# Editing a minibinder against a Trebonia anti-sigma factor antagonist

The target was an anti-sigma factor antagonist from Trebonia.

Target sequence: MRWTIPRLPLRSGPETRPALPIREVAVVVVSEDRFPAAWSGRTAVVTVSGEIDLTNADGLRDVLLSTLDAGARGLVVDMTGTTFLDSAGVSALVRTSRRASTTDTTLRLVVTAPPVLRVLDLVGLDRLIGVYPSVSVAVASLPDQTGPGLRALLPW

Starting binder sequence: PSEKEELLEIFQEFLRELVQSDDDDESVEKKKEKFKRKLKEKVKNFSSPAAIRLLLFFLFFLFNL

All structures here, and every gain, loss or lack of change in binding, were computed rather than measured.

1. In a word, the prediction for L8A/F61M was "worse". In the binder's first helix, alanine barely reached target L122, which L8 had packed against. In its third helix, methionine kept target V90 and S91 but exchanged V94 for S87. Either edit could have thinned the hydrophobic packing, and the starting design remained the baseline.

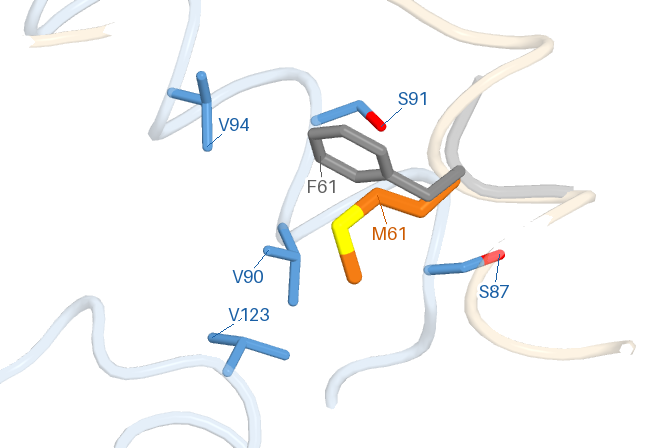
F61M beside target S87, V90, S91 and V94, with the old side chain gray, the new one orange and target residues blue. Only one of the repeated predictions is pictured each time, with dashes for its possible hydrogen bonds; the text counts only contacts that most of the models share.

2. Introduced into the binder, L15A/N64G severely compromised predicted affinity. Binder L15 had nestled among target V94, V123, L125 and L128, while N64 had rested on target A88. The candidate yielded no reliable pose. Removing a leucine from that nonpolar cluster was a plausible cause, although glycine might also have loosened the third helix.

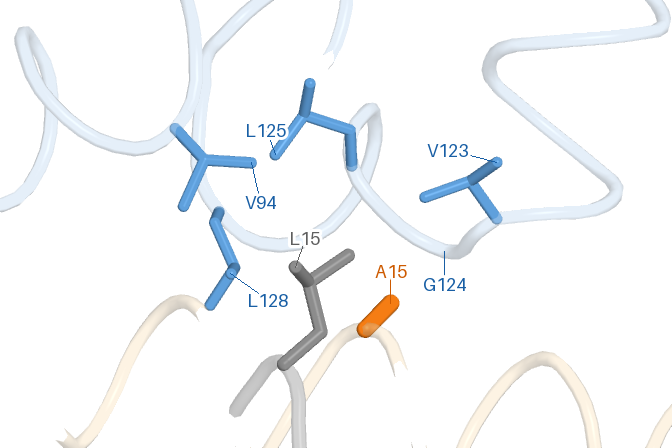
L15A with target V94, V123, L125 and L128.

3. The modelled interaction between the target and the D23L/V28N variant suffered. Binder D23, in a loop, had hydrogen-bonded through its backbone to target R98, whereas leucine made no lasting contact. In the second helix, asparagine formed a hydrogen bond to R98, which valine had only grazed, but this evidently did not compensate.

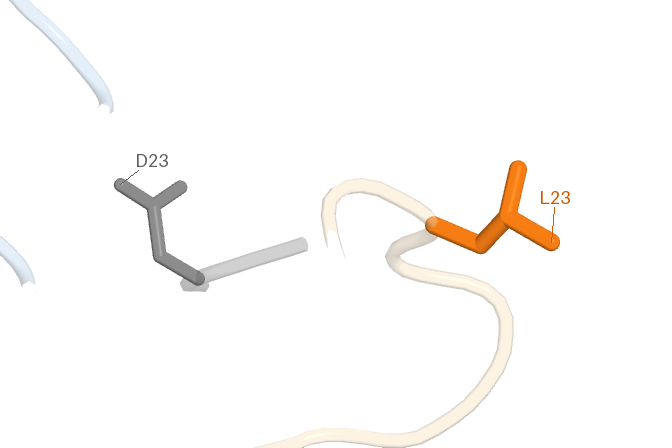
D23L, with the old binder overlaid on the new pose and no target residue near enough to draw.

4. D22P was expected to leave binding about as it was. The binder's loop aspartate had only brushed target R98, and proline brushed R98 and T102, so little seemed to depend on this side chain. Binder L18 gained packing against R98, but the baseline stood.

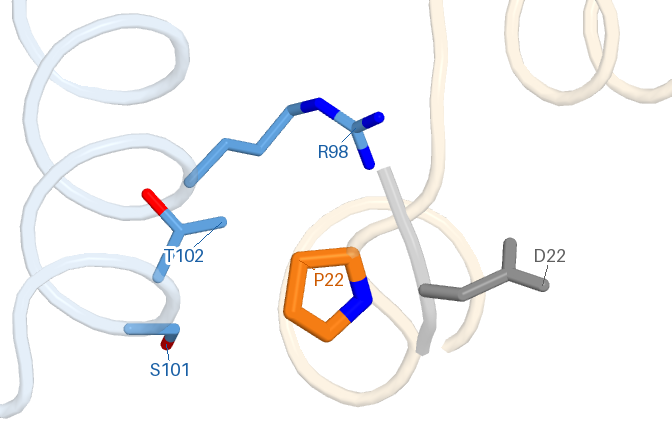
D22P near target R98, S101 and T102.

5. It seemed that K4E/R16K left predicted affinity roughly where it was. Glutamate gave up binder K4's marginal contact with target L122. Lysine lay against target L128 as arginine had, probably because both offer a long aliphatic stem. The edits were not kept.

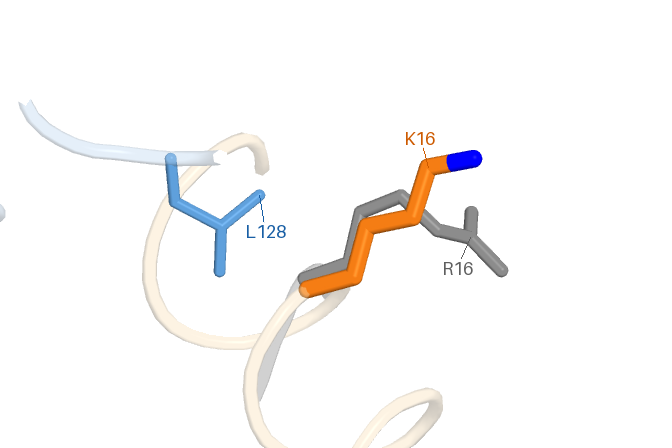
R16K beside target L128.

6. What K4R/Q12T did to computed binding was weaken it greatly. Position 4 stayed at the fringe of target L122. Binder Q12, in the first helix, had hydrogen-bonded to the backbone of L122 and packed against target V123, but the shorter threonine merely skimmed V123 and G124. The missing bond was the likelier cause.

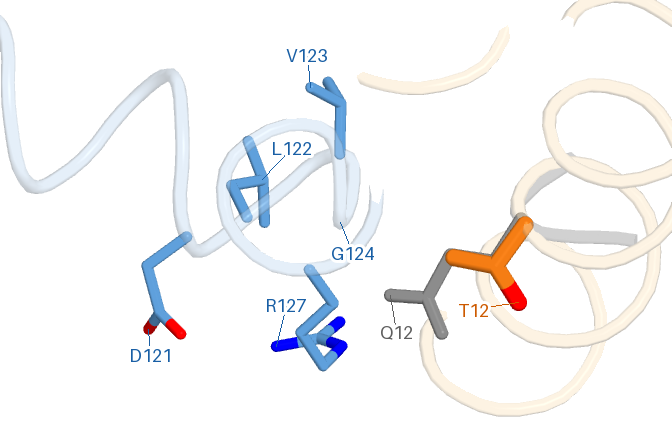
Q12T with target L122, V123 and G124.

7. The predicted verdict on R16L/L65Q was "much worse". Leucine at binder position 16 nearly lost touch with target L128, and binder L15 came off target V123. At the binder's C-terminus, glutamine still packed against target R95 but traded a backbone hydrogen bond to it for bonds to target S91. The new polar contacts apparently could not offset the losses.

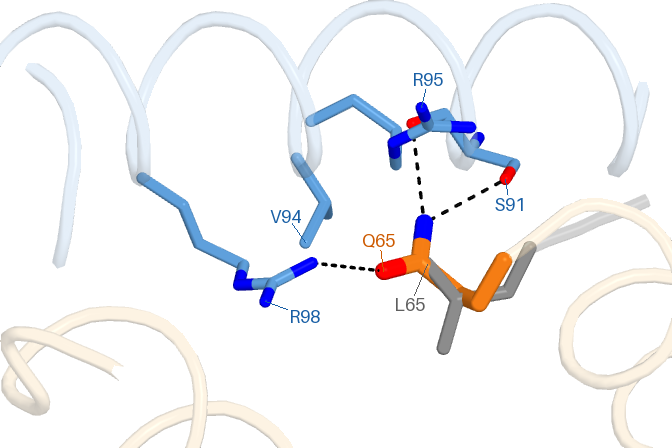
L65Q with target S91, V94, R95 and R98.

8. Introducing S27V improved predicted affinity, and this candidate became the baseline. Neither serine nor valine, in the binder's second helix, made steady contact with the target, so the effect was presumably indirect. Binder S21 gained a hydrogen bond to target R98, and binder L65 gained packing against target V94. Binder L18 also settled against R98, though that had happened in unimproved candidates too.

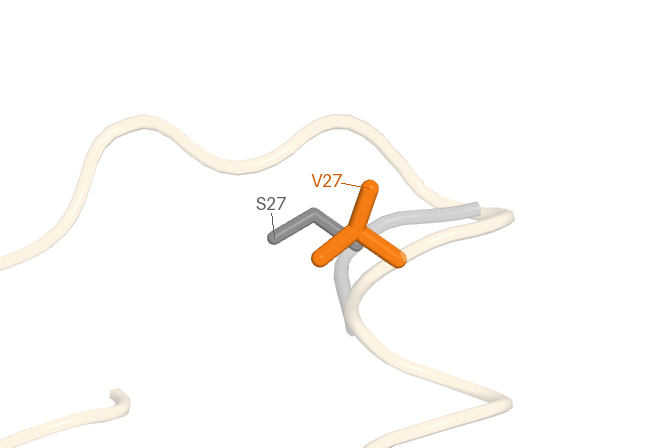
S27V, with no target residue near enough to draw.

9. The computed interaction with the L18I/L65I variant suffered badly. In the binder's first helix, I18 held on to target R98 but lost target V94, and binder S21 lost a hydrogen bond to R98. I65 retained target V94 and R95 and added S91. Isoleucine branches nearer the backbone than leucine, which may have spoiled the fit at 18, but neither edit was tested alone.

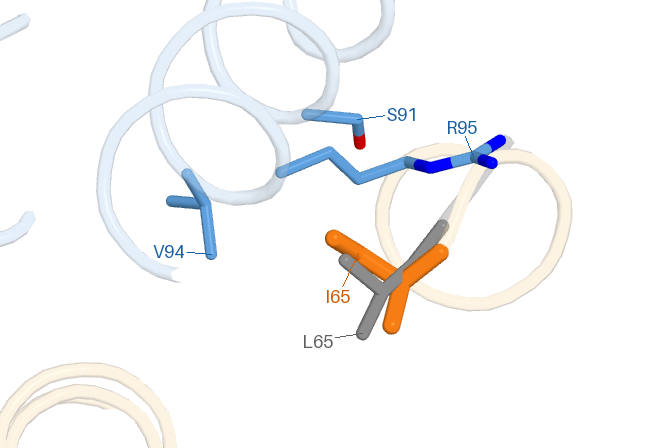
L65I with target S91, V94 and R95.

10. Q12M/S21E was expected to weaken binding sharply. In the baseline, binder Q12 hydrogen-bonded to target R127 and the L122 backbone, while S21, in the loop, bonded to target R98. Methionine lacks glutamine's amide, and glutamate is longer than serine and charged. No trustworthy pose emerged to show which mattered.

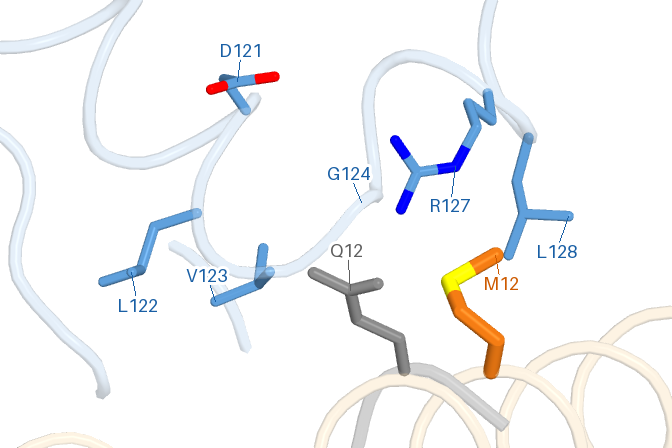
Q12M with target L122, V123 and R127.

11. F57L/F60G appeared to leave modelled affinity far lower. In the binder's third helix, F57 had spanned target D86, S87 and V123, whereas leucine packed only against target L122. Glycine abandoned the contact between F60 and target L54. Lost surface and a more flexible helix could both have contributed.

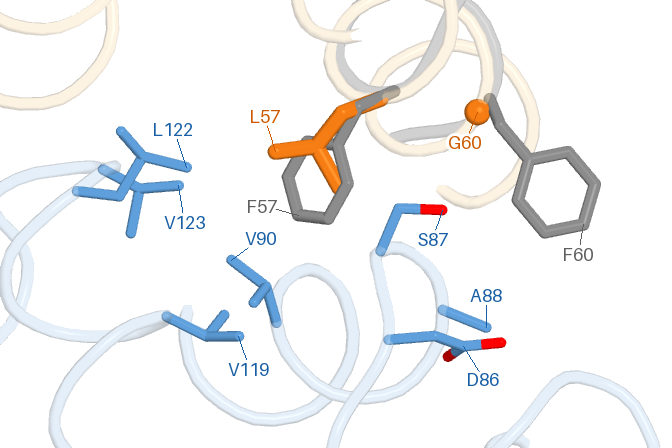
F57L/F60G with target D86, S87, L122 and V123.

12. Q12M alone greatly weakened predicted binding. Methionine lay against target G124, but the hydrogen bonds to target L122 and R127 were gone, and neither it nor binder L15 packed against target V123. Together with the threonine candidate, this suggested that position 12 needed both reach and a polar tip.

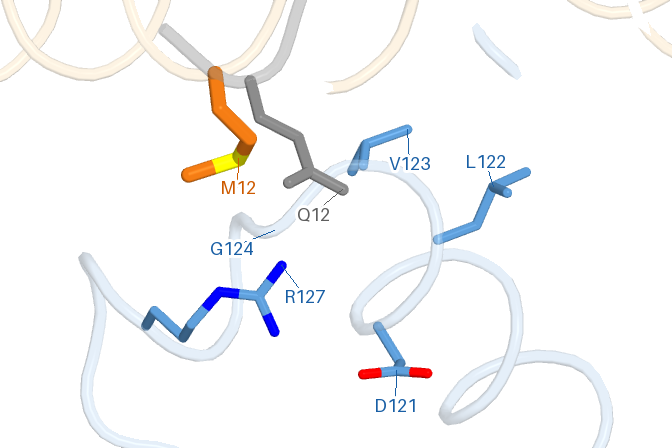
Q12M with target L122, V123, G124 and R127.

13. The forecast for F61L/N64D came down to "much worse". Binder D64 rested on target A88 as asparagine had. L61 kept target V90 and its backbone bond to S91 but no longer packed against S91 or V94. Binder L15 also lost target L125 and L128, and binder L18 lost V94. The ring may have helped seat the neighboring helix, though the added charge could not be excluded as a cause.

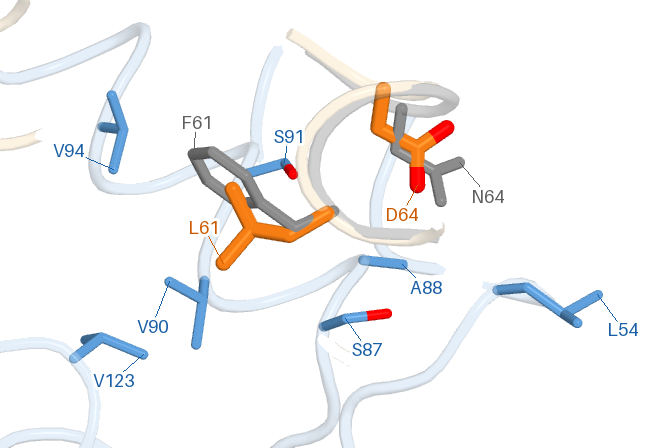
F61L/N64D with target A88, V90, S91 and V94.

14. Placed in the binder, V28E compromised predicted affinity. Glutamate formed salt bridges with target R95 and R98, and binder D23 formed another with R98. However, binder S21 lost a hydrogen bond to R98, as did the D23 backbone. As with asparagine at 28, engaging this arginine seemed to disturb the loop's hold on it, and exposed salt bridges often repay little.

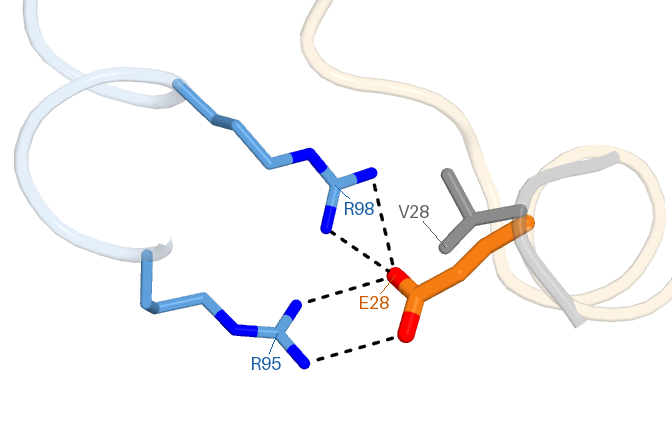
V28E with target R95 and R98.

15. The modelled interaction with the L8I/F60Q variant benefited, making it the baseline. Binder I8 preserved the packing against target L122. Q60 exchanged contact with target L54 for a hydrogen bond to target S87, a suitable partner for an amide. Binder Q12 also gained a bond to the backbone of target D121. The added bonds may have helped, but the credit could not be divided between the edits.

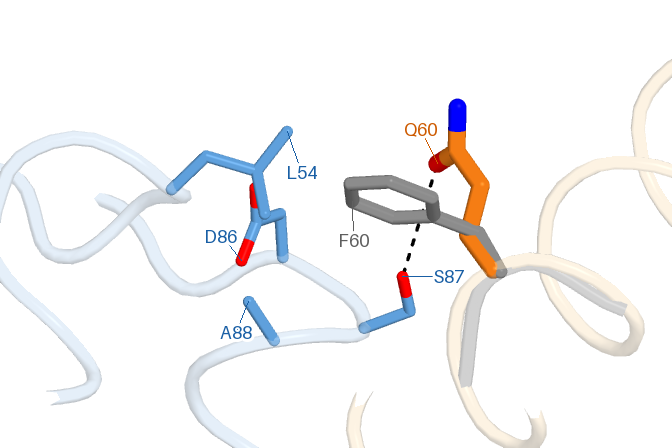
F60Q with target L54, D86 and S87.

16. F63D was expected to leave binding essentially unchanged. Neither residue at this position in the binder's third helix engaged the target steadily, which probably explained the tolerance for so different a side chain. Binder F57 lost its packing against target V123, and the edit was not retained.

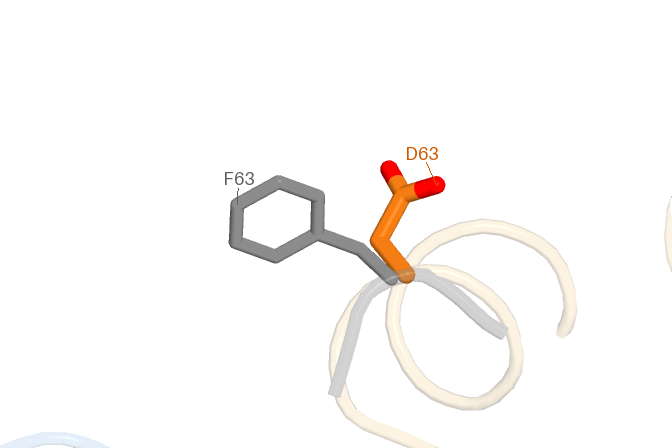
F63D, with no target residue near enough to draw.

17. F57V/F61T seemed to leave computed affinity far lower. Binder V57 scarcely reached target S87, and T61 kept only the backbone bond to target S91. As with F61L/N64D, binder L15 and L18 lost hydrophobic contacts. The small, branched side chains probably could not fill the space occupied by the two rings.

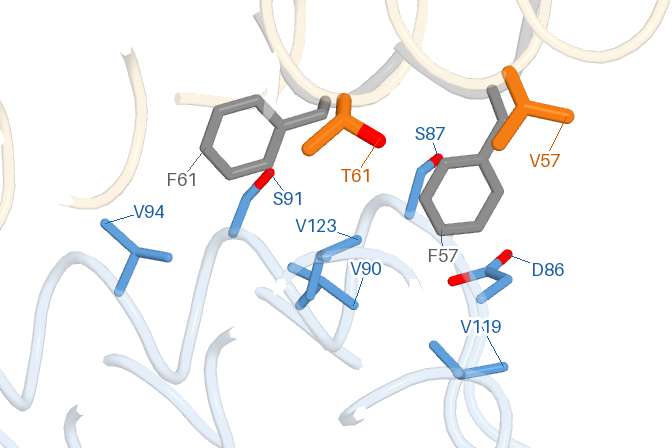
F57V/F61T with target S87, V90, S91, V94 and V123.

The best design overall was candidate 15, carrying L8I/S27V/F60Q. It was predicted to bind better than the starting design, with a confidently modelled interface.

Final binder sequence: PSEKEELIEIFQEFLRELVQSDDDDEVVEKKKEKFKRKLKEKVKNFSSPAAIRLLLFFLQFLFNL

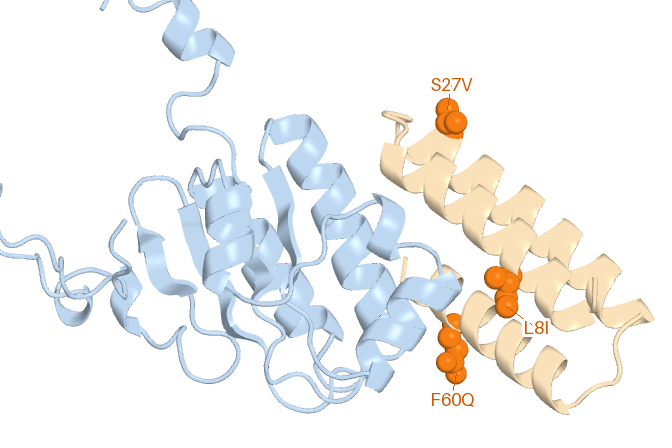
The final complex, with the target pale blue, the binder pale orange and the side chains that differ from the start as orange spheres.

The predictions favored large hydrophobic side chains over the target's nonpolar patch of V90, V94, L122, V123, L125 and L128. The binder supplied L15, L18, F57 and F61, supported by I8, F11, V19 and L65. Every candidate that shrank or reshaped one of the first four fared worse, although each carried a second edit.

Around that patch, the predictions favored well-placed hydrogen bonds. Glutamine at binder position 12 had the clearest support, reaching target R127 and the backbone of D121 and L122. The binder's S21 and D23 held target R98, while Q60 met target S87. Valine was preferred to serine at binder position 27, away from the interface, and arginine or lysine served at 16.

The changes to avoid, by these predictions, were shortening Q12 or making it nonpolar, replacing the rings at 57 and 61 with smaller groups, and adding polar contacts from position 28 at the expense of the loop's bonds to target R98.